Designing a minibinder for a PadR family regulator

The target is a DNA-binding PadR family transcriptional regulator from Actinomycetospora succinea.

Target sequence: MITAGEYPAGANALGPTEECQEGGSSVTLLVMTTTAPRRPSAPRARIRDRGQVDALVLAALAERPLRQEEVSDVVRRQVGDVLDFPYSRVVPTLHRLARNRLVVRSSRDPRRYRLTEVGTRSLTARRRAADAFATSLHRLADGGEADGSQEAAPRAERRAPSRG

Starting minibinder: DFFKHLSIPQLIVIDILLQDKFGFPGSFKNYGKALKEIKKKIKKNPDRKKIIREIFKKFKKKS

Structure prediction before any mutation:
């Protein structure tokens, strides 16, 4: 199983890394949550486009067939700290992707969804385009990261009578 | 290249962060067009390169 267990779950929504714990800690968190209307210190970026939700759900299914709640868990672990992901959208998105033939229910376990061939090709094409885009942007921002001037400067010859 | 090791979810997150920070209204429909627009915005304000660096910095230490 490639699910949550292997990922550094402690780094995300799990908060209470002492995981094996029983629900005890949740009660404590509930009290803090209900006593004061507080917000996360920094608002995370929001997903406003249905296509972005679609892409994250497709990516969650890339390795193995998953049940609905497993899809939510995978996405949560991958973006939970960085994006404000609308997890309530996972089920409707799976239904839409199934209507578009990008995912289907697994014949081995109909509770699980898996990518179709069309779904896999769509994700692969998106990967290639995104790689090229990210590479271009990184190059644009990092023009000097190649450290090309790490000393390549033949300062020596410029060193005529070093007055100072 | 550096980005060969990024997962698809990470690339999607990068896209969303870029759209948010550069003020795009939605998903990138055409990456070539988006790249041109980002270049224009950076040409007008070179400090915006820092936005790109900060976003990618979050993923540079991925294993």

Every structure and binding outcome here comes from computational prediction rather than measurement.

The first mutant carries Leu6→His/Leu11→Phe in the binder and is predicted to bind much worse. Position 6, in a loop, loses its backbone hydrogen bond to target Arg127. In helix 1, Leu11 lies against target Arg127 and Ala130, whereas the bulkier Phe meets Ala130, Asp131 and Ala134 as the binder shifts. Either replacement could be responsible, and the starting design remains the parent sequence.

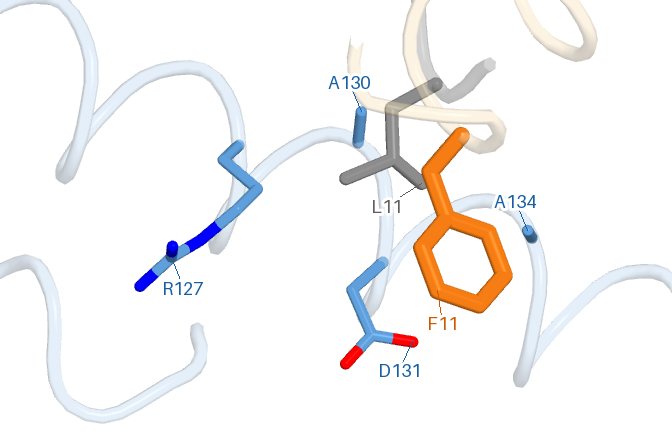
Leu11→Phe near target Arg127, Ala130, Asp131 and Ala134, with the old side chain gray, the new one orange and target residues blue. Throughout, dashed lines are the polar contacts of just the one model drawn; the discussion ignores those that don't recur across predictions.

Leu35→Ala, in helix 2, gives a poorer predicted binder. Leucine spans target Phe133, Ser136 and Leu137, but alanine reaches only Phe133, and the binder moves. This largely greasy patch seems to need more than a methyl group to cover it.

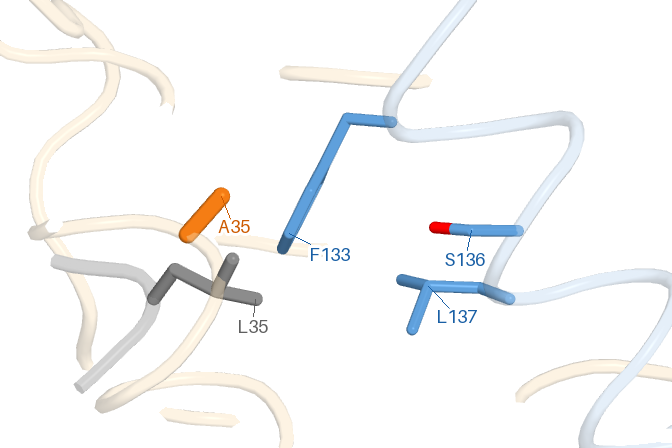
Leu35→Ala beside target Phe133, Ser136 and Leu137.

With Ile12→Glu/Ile38→Tyr, the modelled interface deteriorates sharply. Glu12 keeps the isoleucine's contacts with target Ala55 and Leu56, adding a hydrogen bond to Gln52 and a salt bridge to Arg126. In helix 2, position 38 trades target Leu137 for Phe133, and the binding mode changes. The new polar bonds may not repay the cost of a charge against nonpolar residues, or the tyrosine may fit badly.

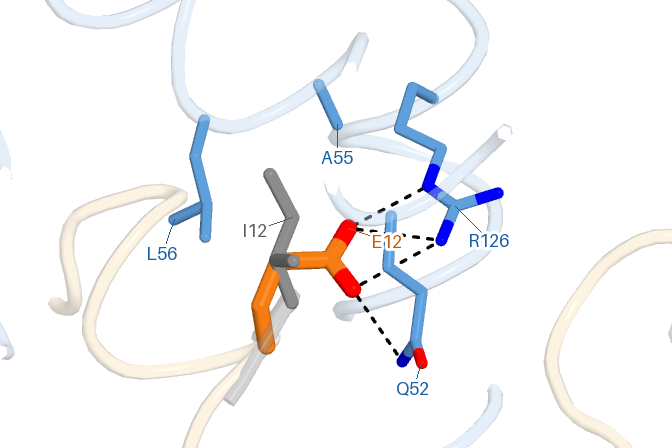
Ile12→Glu among target Gln52, Ala55, Leu56 and Arg126.

Phe3→Tyr/Lys49→Phe is predicted to be very damaging. Tyr3, in the opening loop, touches target Ala134, Thr135 and His138 just as phenylalanine does. Phe49, in helix 3, keeps target Ala141 and adds Leu140. These local contacts do not explain the result, although elsewhere binder Ser27 loses its hydrogen bonds to target Asp49.

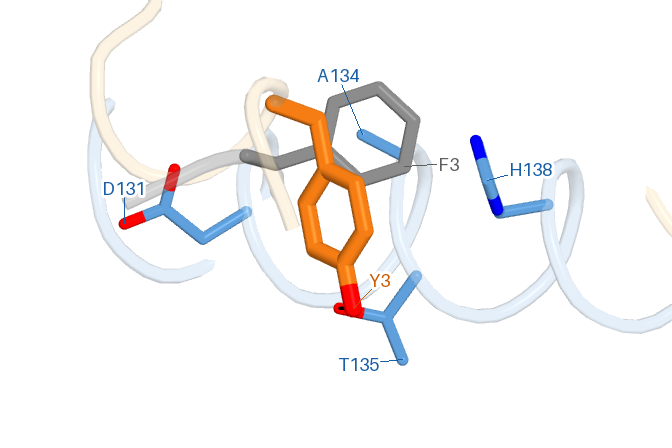
Phe3→Tyr near target Asp131, Ala134, Thr135 and His138.

Pro9→Glu, near the start of helix 1, is expected to make a far weaker binder. Both side chains rest against target Ala59 and Gln78, but the binder repositions and its Ile8 leaves Ala59. The cause may lie in that rearrangement, since position 9 keeps its partners.

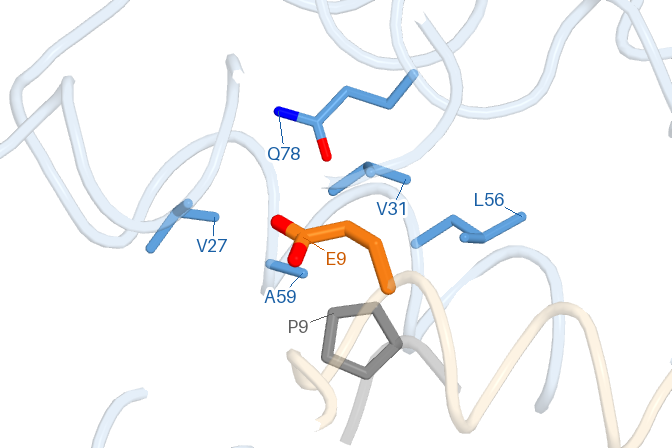
Pro9→Glu with target Leu56, Ala59 and Gln78.

Pro9→Met/Val13→Phe is predicted to be tolerated, with essentially no change. The long, flexible methionine adds target Leu56 and Ala60 to the proline's contacts. One helical turn along, Phe13 holds on to target Val79 and Val82 but loses Leu83. This region appears to accept larger hydrophobic groups without rewarding them, and the parent sequence stays as it is.

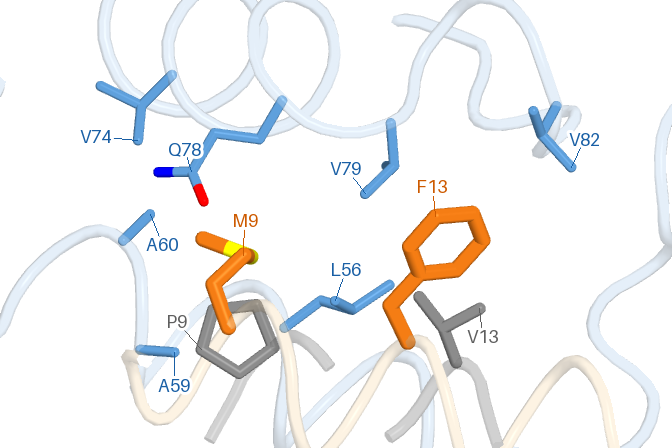
Pro9→Met/Val13→Phe with target Leu56, Ala59, Ala60, Gln78, Val79 and Val82.

The Ile12→Ala/Ser27→Leu mutant is predicted to bind worse. Ala12 retains target Leu56 but no longer reaches Ala55. In the loop after helix 1, Ser27 hydrogen-bonds to target Asp49, while leucine, lacking a hydroxyl, turns up against Ala130 and Phe133. The shifted binder also brings its Asp15 close to target Asp49, so charge repulsion may add to the lost packing and bonds.

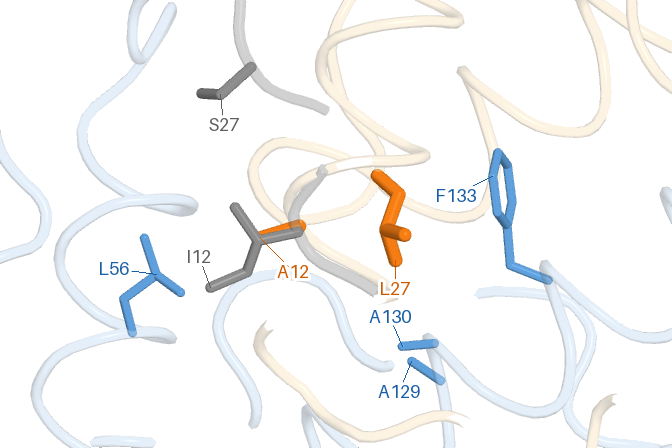
Ser27→Leu/Ile12→Ala near target Leu56, Ala130 and Phe133, with the old binder laid onto the new pose.

For Pro9→Val/Ile16→Gln, the modelled interface deteriorates. Val9 keeps target Gln78 and swaps Ala59 for Leu56. Gln16, in helix 1, still lies against target Ile47 and Leu83 and now hydrogen-bonds to Gln52, but the binder moves and its Gln19 loses its own bond to Gln52. Exchanging one polar bond for another may offer little in return for putting an amide between hydrophobic residues.

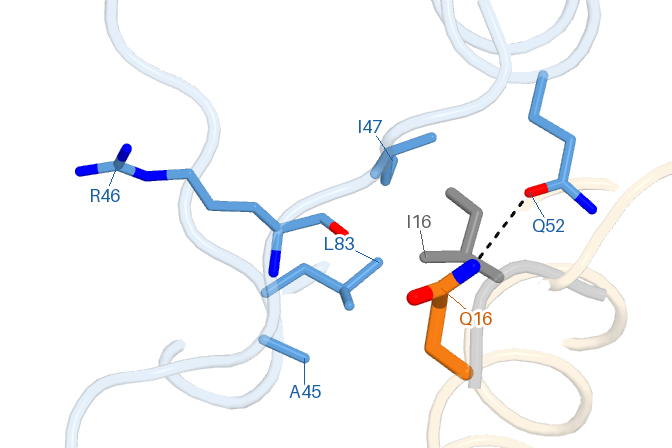
Ile16→Gln beside target Ile47, Gln52 and Leu83.

Tyr31→Glu/Leu35→Phe, both in helix 2, yields a much poorer predicted binder. The tyrosine ring covers target Ala129, Ala130 and Phe133, whereas glutamate finds no lasting partner. Phe35, like the earlier alanine, keeps only target Phe133. Together they probably leave too little well-fitted nonpolar surface against this target helix.

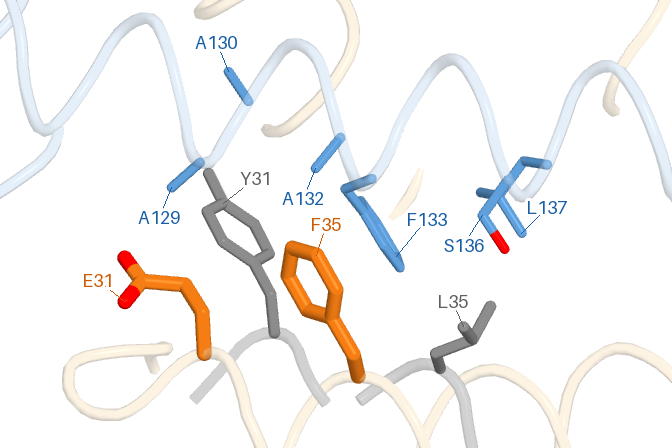
Tyr31→Glu/Leu35→Phe along target Ala129, Ala130, Phe133, Ser136 and Leu137.

Phe2→Pro leaves predicted binding about where it is. Neither residue at this loop position holds a steady contact with the target, which probably explains the indifference. The replacement is not kept.

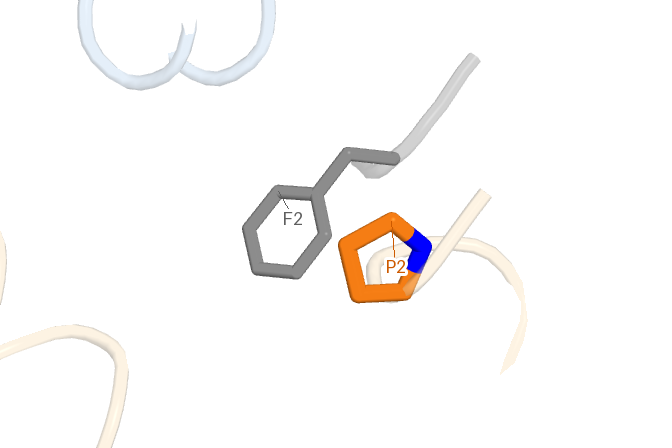
Phe2→Pro, with no target residue near enough to draw.

Phe3→Arg/Pro9→Glu is predicted to be advantageous and becomes the parent sequence. Where Phe3 only leans on the target, arginine forms a salt bridge with Asp131 and a hydrogen bond to Thr135 while still touching His138. Glu9 adds target Leu56 to Ala59 and Gln78. Because Pro9→Glu alone is predicted to be very damaging, Arg3 makes the difference in this background, plausibly by pairing with the acidic target residue. Whether Glu9 contributes anything is unclear.

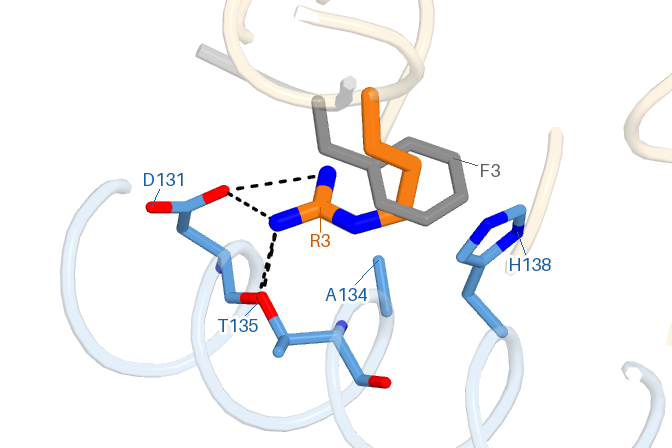
Phe3→Arg near target Asp131, Ala134, Thr135 and His138, with the old binder laid onto the new pose.

Ile8→Gln/Phe28→Leu is expected to be a much weaker binder than this new parent sequence. At the start of helix 1, Ile8 nestles against target Ala59, Leu123 and Arg127, and the polar glutamine keeps only Arg127. In the loop, Phe28 has no steady partner in this parent, while Leu28 meets target Gln52. Lost hydrophobic packing at position 8 is a likely cause, though the pair cannot prove it.

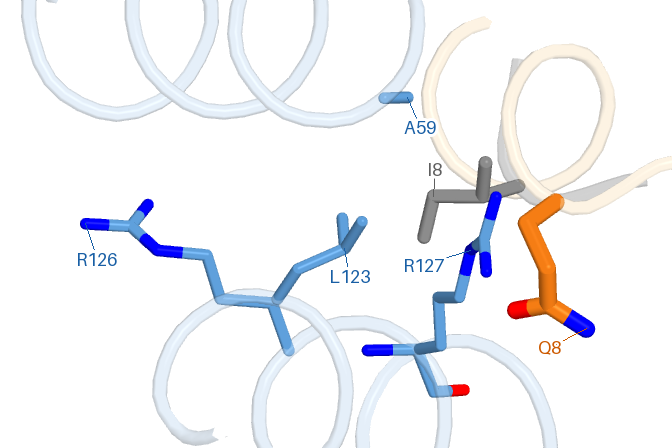
Ile8→Gln with target Ala59, Leu123, Arg126 and Arg127.

Ile52→Gly is predicted to be severely damaging, and the complex can no longer be modelled with confidence. Ile52 sits in helix 3 against target Leu137 and Ala141. Glycine removes that side chain and tends to destabilize helices, so both the contact and the binder's fold may suffer.

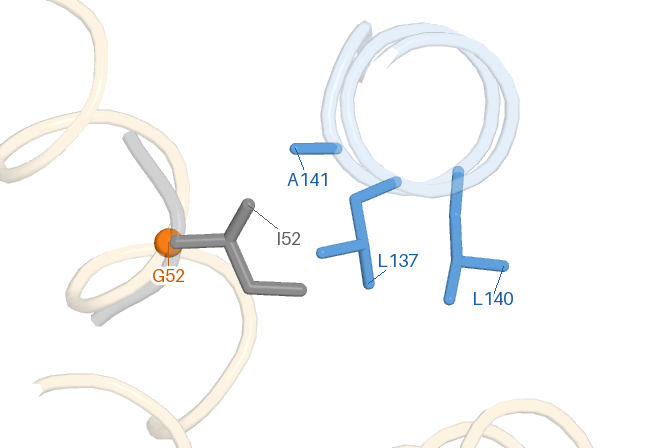
Ile52→Gly near target Leu137, Leu140 and Ala141, with the mutant laid onto the parent's pose.

Ile8→Val/Phe28→Leu is predicted to bind worse. Valine keeps target Ala59 and Arg127 but falls short of Leu123, and Leu28 only grazes target Phe133. The glutamine mutant shares Leu28 and suffers more, which suggests that position 8 prefers a hydrophobic side chain.

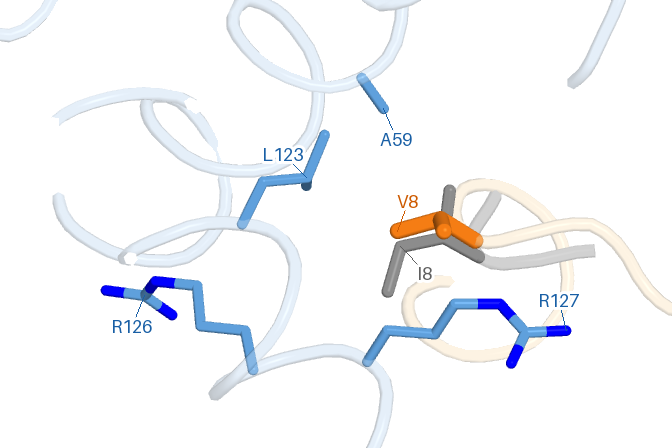
Ile8→Val with target Ala59, Leu123, Arg126 and Arg127.

With Asp15→Glu/Ile38→Val, the modelled interface improves, and both replacements join the parent sequence. Asp15, in helix 1, merely touches target Phe133. Glutamate, one carbon longer, hydrogen-bonds to target Gln52 and forms a salt bridge with Arg126. The smaller Val38 preserves the contact with target Leu137. The new polar bonds are an attractive explanation, but neither replacement is tested alone.

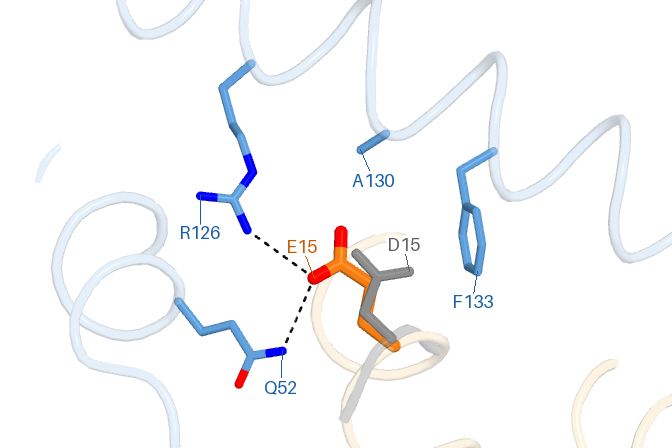
Asp15→Glu among target Gln52, Arg126, Ala130 and Phe133.

Ile14→Tyr/Ile52→Ser makes a far poorer predicted binder. In helix 1, Ile14 just brushes target Leu137, and tyrosine settles on Ala134 instead. Ser52 gives up target Leu137 and Ala141, and binder Arg53 loses its hydrogen bond to the Ala141 backbone. Together with the glycine result, this suggests that helix 3 depends on hydrophobic bulk at position 52.

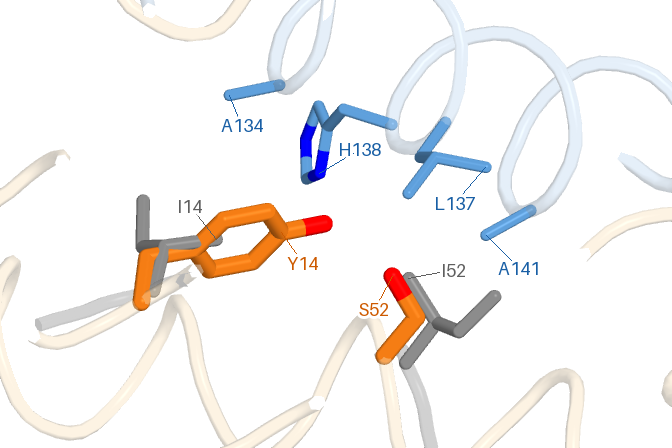
Ile14→Tyr/Ile52→Ser near target Ala134, Leu137, His138 and Ala141.

Ile8→Pro is predicted to be damaging. In the current parent sequence, isoleucine lies along target Arg126 and Arg127, whose side chains have nonpolar stems. Proline reaches only Arg127. As with valine, the compact side chain seems to cover too little of this site.

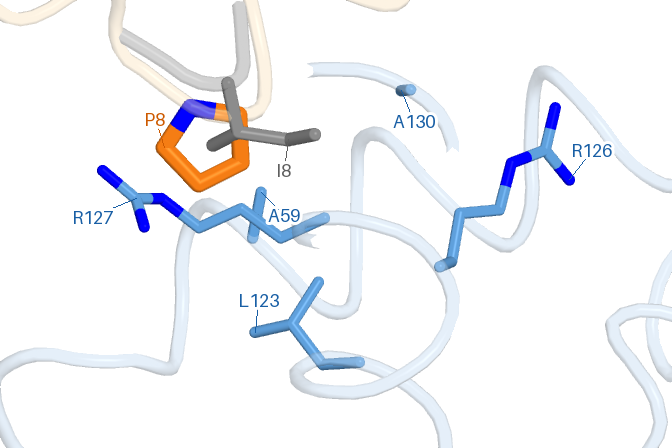
Ile8→Pro with target Ala59, Leu123, Arg126, Arg127 and Ala130.

The Val38→Trp mutant is expected to be a weaker binder. Tryptophan keeps target Leu137 and adds Phe133, but the binder shifts: its Leu18 leaves Phe133, and its Ile52 and Phe56 leave Leu137. The large ring appears to displace its neighbors, in keeping with the earlier mutant carrying tyrosine here.

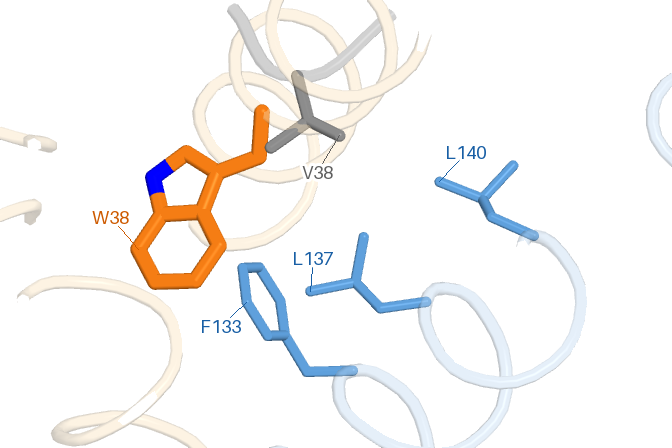
Val38→Trp beside target Phe133, Leu137 and Leu140.

Pro25→Asp is predicted to bind better and is carried forward. Neither side chain, in the loop between helices 1 and 2, makes a steady target contact, so the contacts do not account for the gain. A change in loop flexibility or a longer-range attraction to target Arg48 is possible, but speculative.

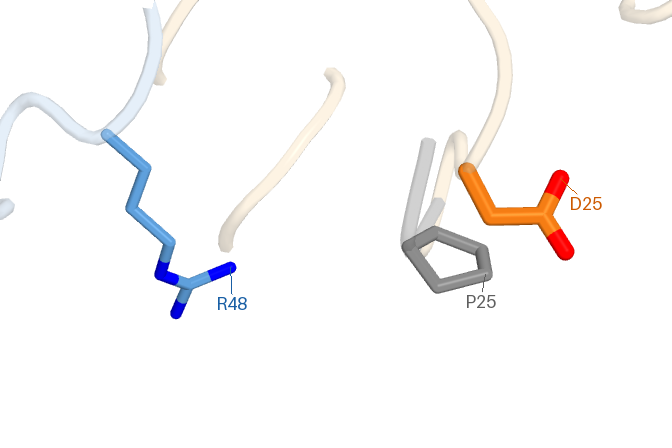
Pro25→Asp with target Arg48.

The best design overall carries Phe3→Arg/Pro9→Glu/Asp15→Glu/Pro25→Asp/Ile38→Val. It is predicted to bind far better than the starting design, and its interface is modelled with confidence.

Final minibinder: DFRKHLSIEQLIVIEILLQDKFGFDGSFKNYGKALKEVKKKIKKNPDRKKIIREIFKKFKKKS

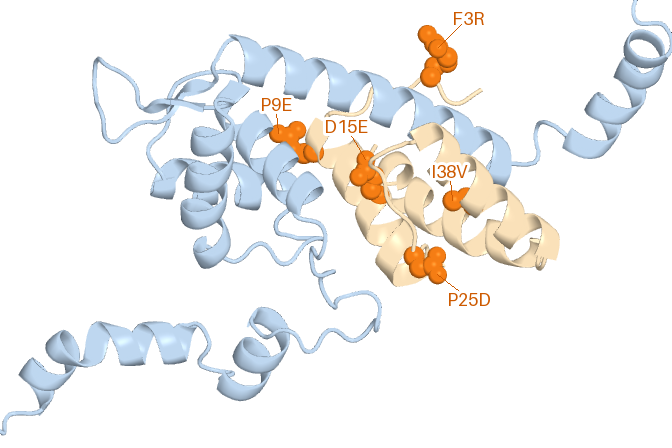
The whole final complex, with the target pale blue, the binder pale orange and side chains that differ from the start as orange spheres.

The predictions favor a binder that covers two mostly hydrophobic areas of this target. One runs along target Ala130, Phe133, Ala134, Leu137 and Ala141. It is met by binder Leu11 and Leu18, aromatic Tyr31 and Phe56, and aliphatic Leu35, Val38 and Ile52. Single replacements give the clearest guidance here: keep leucine at 35, a modest branched side chain at 38 and hydrophobic bulk at 52. The other area includes target Ile47, Ala55, Leu56, Ala59, Val79 and Leu83, and is met by binder Ile8, Ile12, Val13 and Ile16. Isoleucine is the best residue tried at 8, 12 and 16, though most of that evidence comes from paired replacements.

Polar groups are favored where they have partners. Binder Glu15 reaches target Gln52 and Arg126, Gln19 bonds to Gln52, and Arg53 bonds to the Ala141 backbone. Arg3 is favored alongside Glu9, although its salt bridge to target Asp131 does not persist in the final model, and Asp25 is favored without any direct contact. The predictions argue against shrinking binder positions 8, 35 or 52, placing a large ring at 38, introducing Glu9 without Arg3, and trading hydrophobic packing for polar side chains, even ones that gain a hydrogen bond.